# Designing a minibinder against a universal stress protein

The target was a universal stress protein from Alphaproteobacteria.

Target sequence: MDTETDRGYKMYRKIMVPVDLAHTDSLGNALQVAADLSNHYDAPIVYVGITTSLPGPVAHNPEAFTRKLNAFAEEQASRHGITGEARTYISHDPARDLDTTLMKAIKENGVDLVIMASHTPGMAEHLFASNAGYLAQHAPISVFVIRS

Starting binder sequence: MKKVKLEGVDPFGDKKTPKNIQAVINANDDSIEIFLFMLRKLKFSDKFVEIVKKIIKESKSIDVAEFELDDGKLIVEVKKKGDKIFVEIRKVR

A model of the two together, with the target as the first chain:
Amino acid sequence: MDTETDRGYKMYRKIMVPVDLAHTDSLGNALQVAADLSNHYDAPIVYVGITTSLPGPVAHNPEAFTRKLNAFAEEQASRHGITGEARTYISHDPARDLDTTLMKAIKENGVDLVIMASHTPGMAEHLFASNAGYLAQHAPISVFVIRS
Amino acid sequence: MKKVKLEGVDPFGDKKTPKNIQAVINANDDSIEIFLFMLRKLKFSDKFVEIVKKIIKESKSIDVAEFELDDGKLIVEVKKKGDKIFVEIRKVR
Repeated sequence: MDTETDRGYKMYRKIMVPVDLAHTDSLGNALQVAADLSNHYDAPIVYVGITTSLPGPVAHNPEAFTRKLNAFAEEQASRHGITGEARTYISHDPARDLDTTLMKAIKENGVDLVIMASHTPGMAEHLFASNAGYLAQHAPISVFVIRS
Repeated sequence: MKKVKLEGVDPFGDKKTPKNIQAVINANDDSIEIFLFMLRKLKFSDKFVEIVKKIIKESKSIDVAEFELDDGKLIVEVKKKGDKIFVEIRKVR
């Protein structure tokens, strides 16, 4: 890719989709919209998963979590004909660190857009309300949140 | 704050169209068009999307549009602050 075309052509270079692997059924609209945008703008997707180092409902350790996230990203790429990759972030307290972890992921992966699903009340609802406010104040990119 | 009530506009193009959307949009044309593209892909009706586009483009600070439904209202709230546009679409009874 020519570096001179990056700034004018690649304004929408990469889409981030935070993924809750414990509740992938509730992600349907967000996953489909991200794929549609990826195909329309020829922008790859990075699927971001956040886990603790402790055993959880998805996986017993971060390596197992990463294998499952990679498999998820590969399935999405195959299903939608898009370029997808996976990135795992480890947080000691996801409820407290989610905003800063997402900001770190945005920066490290060079993303232009975040598409998130809202889940049922609890951690997903807390994340949705808090992250929209926090990201609005600190992230340089657009954030779309879809609730069903 | 500007409030508009709309009758005779069905915002939903499909049963599966989500009834709650939040977005923080960078205040530039490309970012707005991506948001509108998303609304179309979520199967909001064309007329609704064009009204949302108009509200976003013409809003100065805070605008609210209420779409009358058979079983409640769909509320579109647009707030501009700095270089960001906050949009909320929600159904209420």

All structures and binding outcomes here were computed predictions, not measurements.

## The binder's second strand and neighboring helix

The first variant made two swaps in the binder, Ile25 to Ala and Lys84 to Arg. Ile25, on the second strand, had only grazed target Ser142 and Phe144, while Lys84, on the fifth, had hydrogen-bonded to the backbone of target Ala139 and Ile141. The predicted hold was looser than that of the parent, meaning the best design so far, here the starting sequence.

Ala25 rested on target Phe144, and Arg84 kept only the bond to Ala139. Binder Pro18 and Ile21 left target Ile146, and binder Asn26 lost its bond to target Ser142. Either swap could have been responsible, and neither was kept.

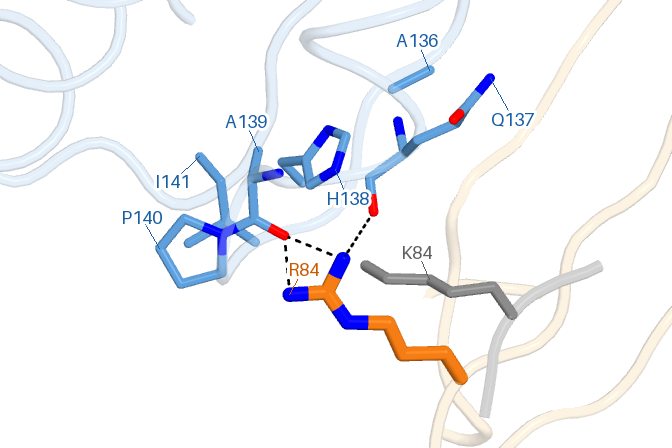
Lys84 to Arg, with the old side chain gray, the new one orange, and target residues including Ala139, Pro140 and Ile141 blue. In every panel, a dashed line is a polar contact in that particular model; the text follows the consensus of the predictions, so the two can differ.

The next variant combined Ile21 to Trp with Asn26 to Met, both on the second strand. Ile21 had lain against target Ile146, and Asn26 had hydrogen-bonded to target Pro140 and Ser142. With these swaps, predicted affinity fell, and the parent stayed. The new side chains made only glancing contacts, and the binder shifted, losing its backbone hydrogen bonds to target Val145 and Arg147. Such bonds join strands into a sheet, so disrupted pairing was a likely cause.

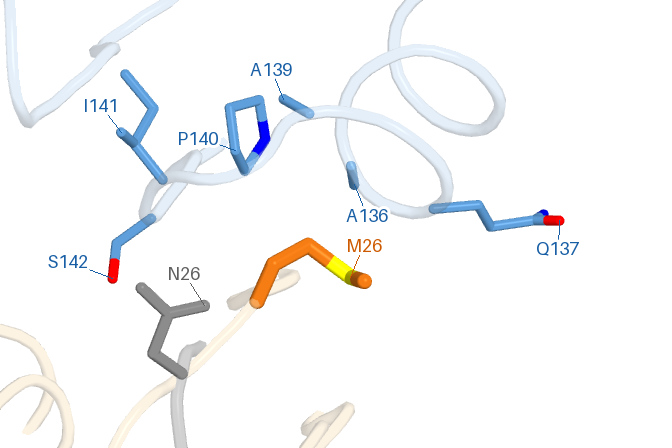
Asn26 to Met, beside target Pro140, Ile141 and Ser142.

In the binder's first helix, Met38 to Ile replaced a side chain nestled against target Val33, Phe144 and Ile146. Compared with the parent, this variant ranked lower for predicted binding and was dropped. Ile38 met target Val33, Leu37 and Phe144 but no longer reached Ile146, and binder Ser31 lost its hydrogen bond to target Tyr12. Methionine is long and flexible, whereas isoleucine branches close to the backbone, so this site probably needed reach as well as hydrophobicity.

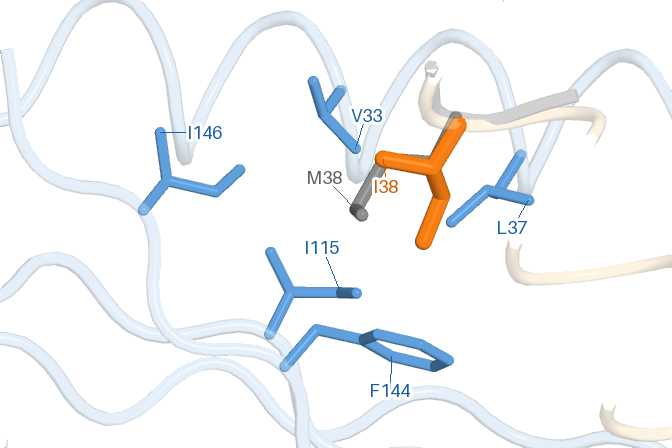
Met38 to Ile, among target Val33, Leu37, Phe144 and Ile146.

Asn20 to His altered a second-strand residue that had lain against target Arg147 and shared a backbone hydrogen bond with it. When this swap entered the parent, predicted binding improved, and His20 was carried forward. Histidine made the same contacts, so they did not explain the gain. Its ring may have fitted the arginine side chain more closely.

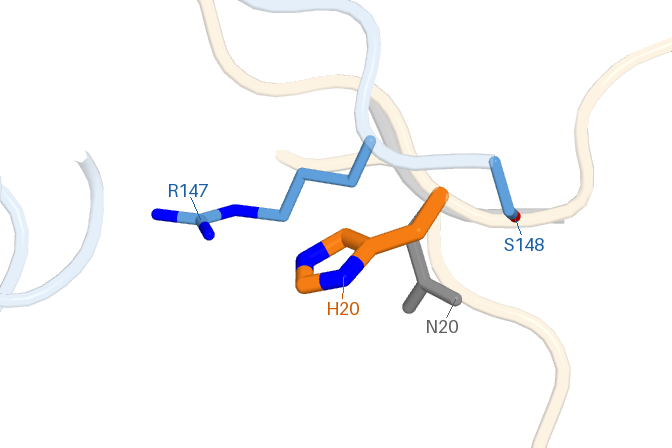
Asn20 to His, beside target Arg147 and Ser148.

Further along the strand came Ala23 to Leu, where the alanine's methyl group had sat against target Phe144. The modeled hold became far looser, and alanine stayed. Leu23 still touched Phe144, and binder Met38 gained target Leu37, but binder Ile21, Gln22 and Asn26 lost contacts with target Ile146, Arg147 and Ser142, respectively. Losses on both sides of the swap suggested that the larger side chain acted as a wedge under the strand.

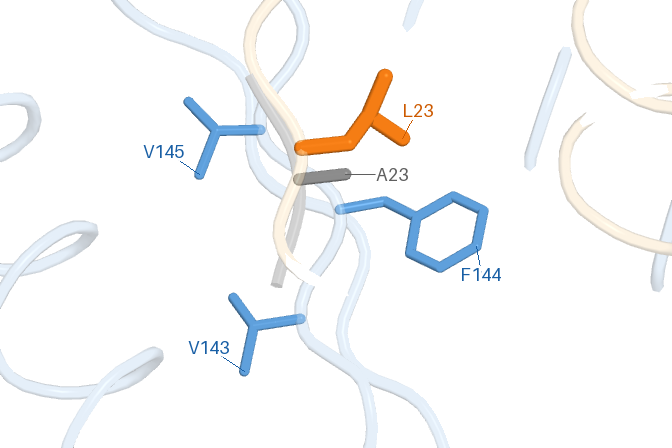
Ala23 to Leu, facing target Val143, Phe144 and Val145.

## The helix face and the ends of the strand

One variant paired Asn26 to Pro with Ile34 to Leu. Asn26 had contacted the target from Pro140 to Ser142, and Ile34, on the helix, had touched target Leu37, Tyr41 and Phe144. With both swaps, predicted affinity stayed where it was, and neither was adopted. Pro26 leaned on target Ile141 and Ser142 without the asparagine's hydrogen bonds, while Leu34 added target Tyr12 and Leu113. The swaps may each have been neutral, or their effects may have canceled.

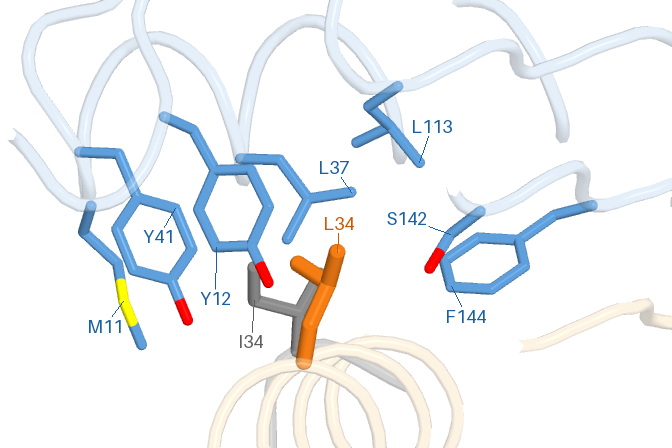
Ile34 to Leu, among target Tyr12, Leu37, Tyr41, Leu113 and Phe144.

Phe37 to Tyr added a hydroxyl to a helix residue that had rested on target Asp36, Leu37 and His40. Set against the parent, the variant ranked about equally for predicted binding and was not kept. Tyr37 retained target Leu37 and His40 but lost Asp36. The hydroxyl found no hydrogen-bond partner on the target, so the shared aromatic ring presumably did the work.

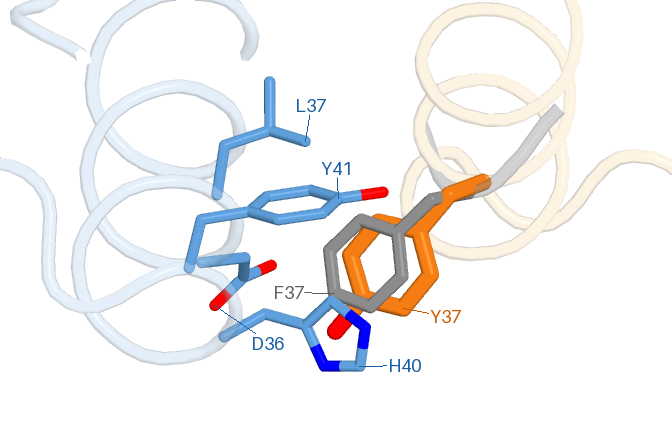
Phe37 to Tyr, against target Asp36, Leu37 and His40.

His20 to Tyr changed the ring lying against target Arg147. When it was introduced, computed binding declined, and histidine remained. Tyr20 preserved both the backbone bond and the packing, but binder Gln22 lost its hydrogen bond and other contact with Arg147. The larger ring may have disturbed how the two binder residues shared that arginine.

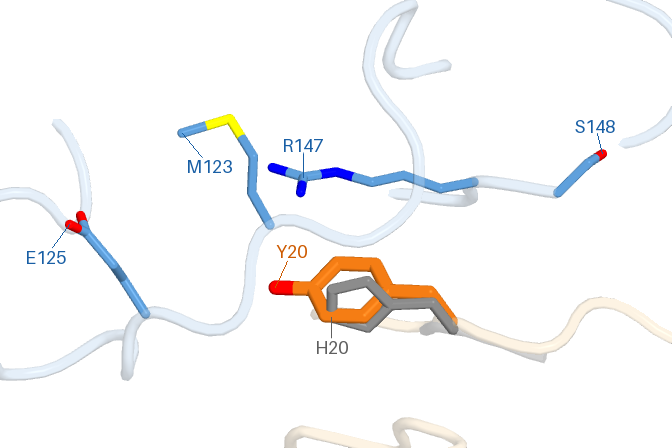
His20 to Tyr, near target Met123, Glu125, Arg147 and Ser148.

Gln22 to Asn shortened a strand residue that had hydrogen-bonded to target Asn131 and Arg147 and paired with the backbone of Val145. The predicted hold was neither tighter nor looser, leaving the parent unchanged. Asn22 kept the bonds to Val145 and Arg147, lost Asn131 and touched target Phe128. Exact side-chain length seemed to matter little here.

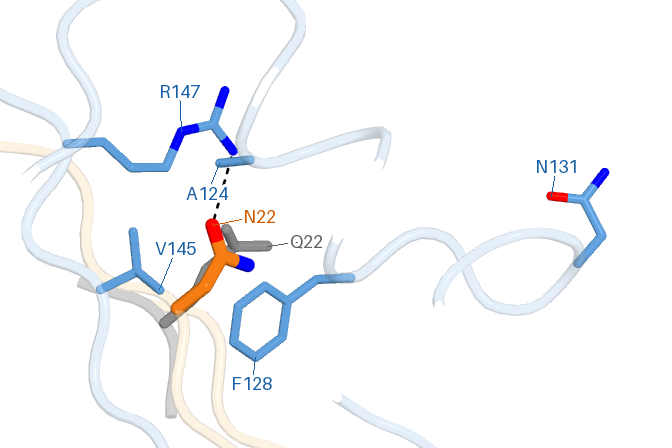
Gln22 to Asn, among target Phe128, Asn131, Val145 and Arg147.

Asn26 to Pro appeared again, now with Ile34 to Ala. In the parent, Asn26 still met target Pro140 to Ser142, and Ile34 met target Leu37, Tyr41 and Phe144. With this pair, predicted affinity rose, and both swaps joined His20 in the new parent.

Pro26 fitted against target Pro140, Ile141 and Ser142, Ala34 touched target Tyr12 and Tyr41, and binder Ile25 settled onto target Phe144. The earlier proline variant differed only in having Leu34, so alanine was favored over leucine when Pro26 was present. A small residue may have let the binder seat more snugly, although proline's own share was not isolated.

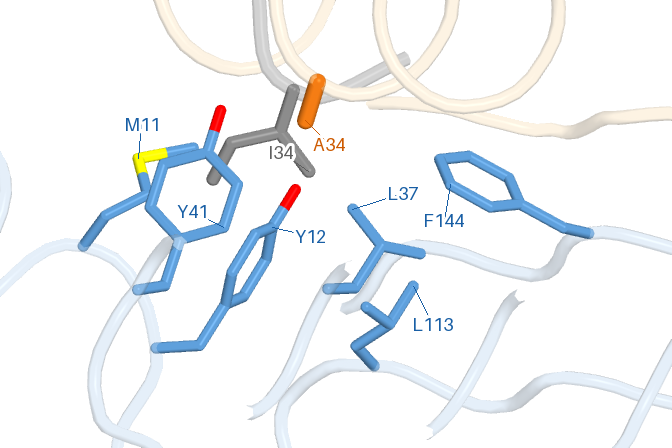
Ile34 to Ala, among target Tyr12, Leu37, Tyr41 and Phe144.

## Polar and charged positions along the interface

His20 to Gln returned to the strand residue paired with target Arg147. Beside the new parent, this variant ranked about level for predicted binding, so His20 stayed. Gln20 kept the existing contacts and added a hydrogen bond to Arg147, as did the backbone of binder Lys19. However, binder Gln22 lost its bond to that arginine, and binder Ile21 left target Ile146. The gains and losses plausibly balanced.

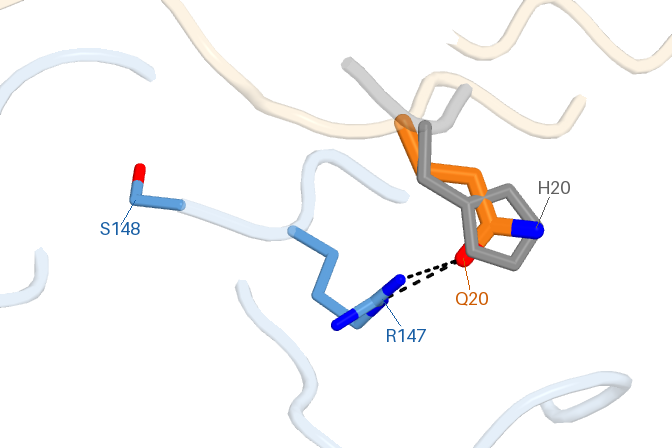
His20 to Gln, beside target Arg147 and Ser148.

Gln22 to Met removed an amide that had hydrogen-bonded to target Arg147. When the swap was made, modeled binding held steady, and it was not retained. Met22 kept the backbone pairing with target Val145 and lay against target Ala124, Glu125 and Phe128. Nonpolar contact apparently made up for the lost polar one.

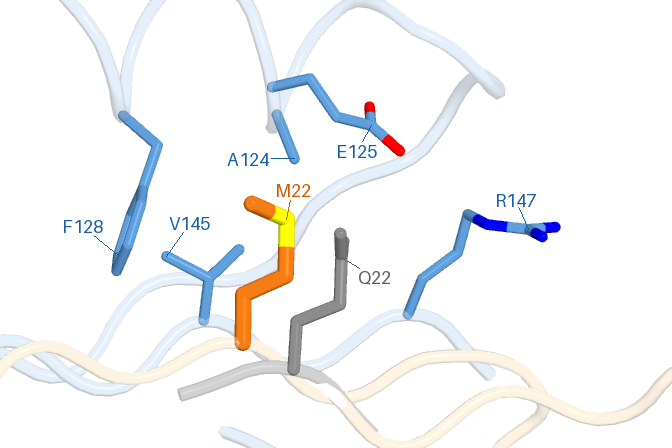
Gln22 to Met, among target Ala124, Glu125, Phe128, Val145 and Arg147.

Two charge reversals came together, Lys41 to Asp and Lys84 to Asp. Lys41, on the helix, had leaned on target Asp36, while Lys84 by now only brushed target Pro140 and Ile141. The predicted hold was essentially unchanged, and both lysines stayed. Asp41 remained against target Asp36 despite their like charges, and Asp84 just skimmed target Ala132. Water can screen exposed charges, which might explain the tolerance.

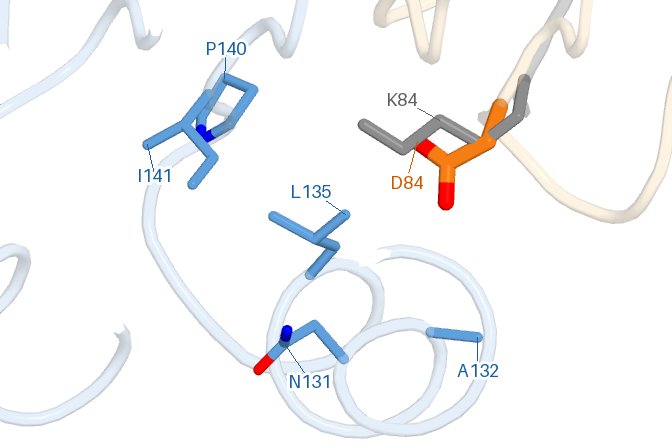
Lys84 to Asp, near target Ala132, Leu135, Pro140 and Ile141.

## Side-chain packing along the strand and helix

Pro26 to Asn was tried with Asp63 to Glu. Pro26 had rested on target Pro140, Ile141 and Ser142, whereas Asp63, on the third strand, had made no lasting contact with the target. With these swaps, computed affinity fell, and both were discarded. Asn26 regained its hydrogen bonds and binder Ala34 reached target Phe144, but binder Ile25 lost that ring. Because Glu63 also stayed clear of the target, removing proline was the likelier cause, perhaps because proline's rigid ring had helped position the strand.

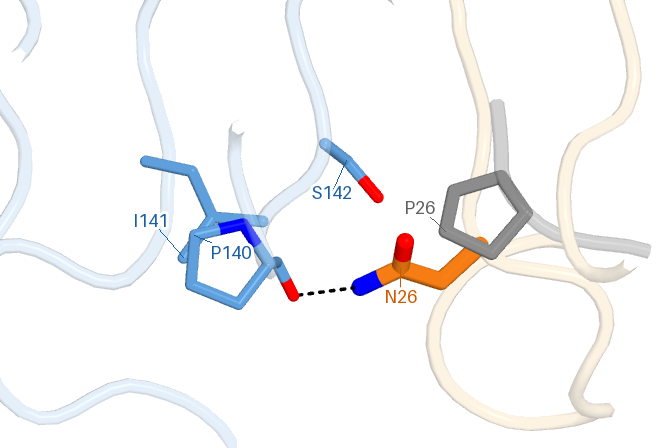
Pro26 to Asn, beside target Pro140, Ile141 and Ser142.

Ile21 to Tyr and Ala34 to Trp followed. Ile21 had touched target Ile146, and Ala34 had touched target Tyr12 and Tyr41. Against the parent, the variant ranked far lower for predicted binding and was dropped. Tyr21 kept Ile146, and Trp34 added target Leu37 and Leu113. Along the helix, however, binder Phe37, Met38 and Leu42 lost target Asp36, Ile146 and Asn29, respectively. Tryptophan may have propped the helix away, though the tyrosine could have shared the blame.

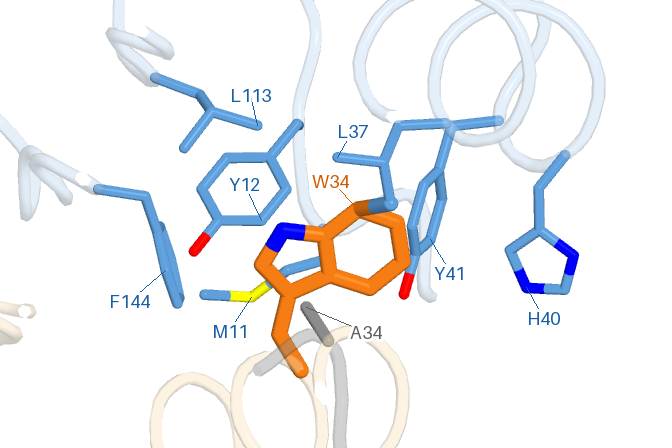
Ala34 to Trp, among target Tyr12, Leu37, Tyr41 and Leu113.

Another variant joined Gln22 to Ala with Pro26 to Leu. Gln22 had bonded to target Val145 and Arg147, and Pro26 had covered target Pro140 to Ser142. When both swaps entered the parent, predicted binding declined, and neither was kept. Ala22 retained the backbone pairing and touched target Leu127 but lost Arg147. Leu26 met target Ile141 and bonded through its backbone to Ser142, but lost Pro140. The result fitted a preference for proline, without excluding a cost from trimming position 22.

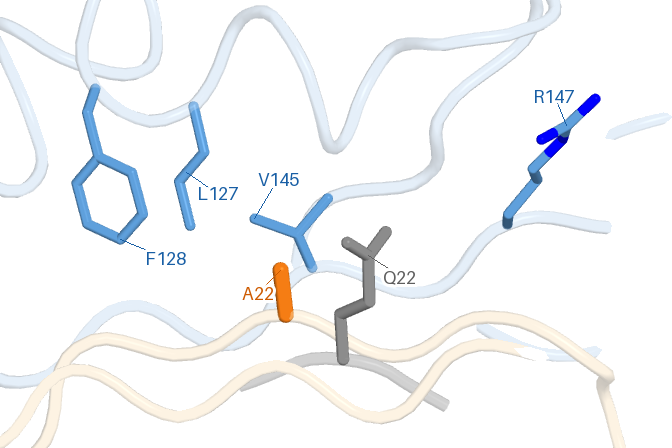
Gln22 to Ala, near target Leu127, Phe128, Val145 and Arg147.

Lys19 to Glu was combined with Ile21 to Val. Lys19, in the loop before the second strand, had grazed target Ser148, and Ile21 had rested on target Ile146. The modeled hold was about as tight as before, and the parent stood. Glu19 made no persistent contact, Val21 only brushed target Val145, and binder Gln22 lost its bond to target Arg147. The lost contacts therefore appeared dispensable, unless the swaps offset each other.

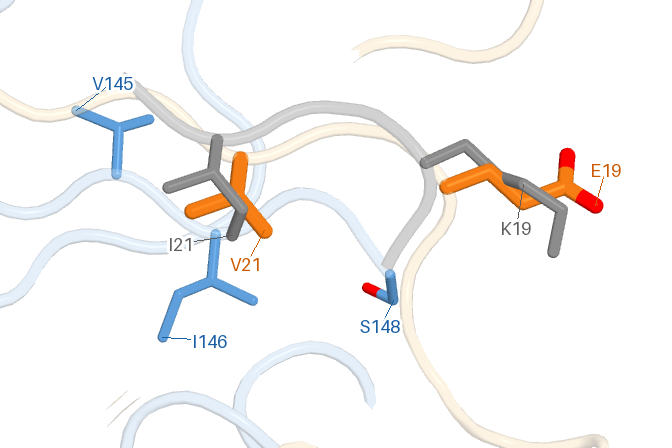
Ile21 to Val and Lys19 to Glu, near target Val145, Ile146 and Ser148.

## The interface as a whole

The best design carried Asn20 to His, Asn26 to Pro and Ile34 to Ala. Its predicted binding was far better than that of the starting design, and its interface was modeled with confidence.

Final binder sequence: MKKVKLEGVDPFGDKKTPKHIQAVIPANDDSIEAFLFMLRKLKFSDKFVEIVKKIIKESKSIDVAEFELDDGKLIVEVKKKGDKIFVEIRKVR

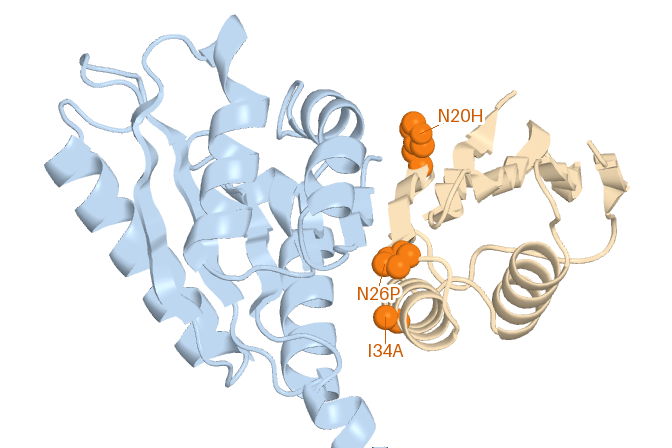
The final complex, with the target pale blue, the binder pale orange, and side chains that differ from the start as orange spheres.

The predictions favored a binder strand whose backbone at positions 20, 22 and 24 paired with target Arg147, Val145 and Val143. Beside it, binder Ala23, Ile25, Phe35 and Met38 gathered around target Phe144, while binder Pro18, Ile21, Met38 and Leu42 covered target Ile146. An aromatic ring at binder position 37 lay against target Leu37 and His40. Positions 18, 24, 35 and 42 were never varied, so their roles rested on modeled contacts alone.

The favored binder side chains were histidine or glutamine at 20, small alanines at 23 and 34, a long, flexible methionine at 38, and probably proline at 26. Position 22 accepted glutamine, asparagine or methionine, and variants with reversed charges at 19, 41 and 84 changed little. The predictions argued against tyrosine at 20, leucine at 23 and isoleucine at 38 and, from paired swaps only, against large aromatics at 21 and 34. Above all, they disfavored bulk that cost contacts elsewhere along the strand or helix.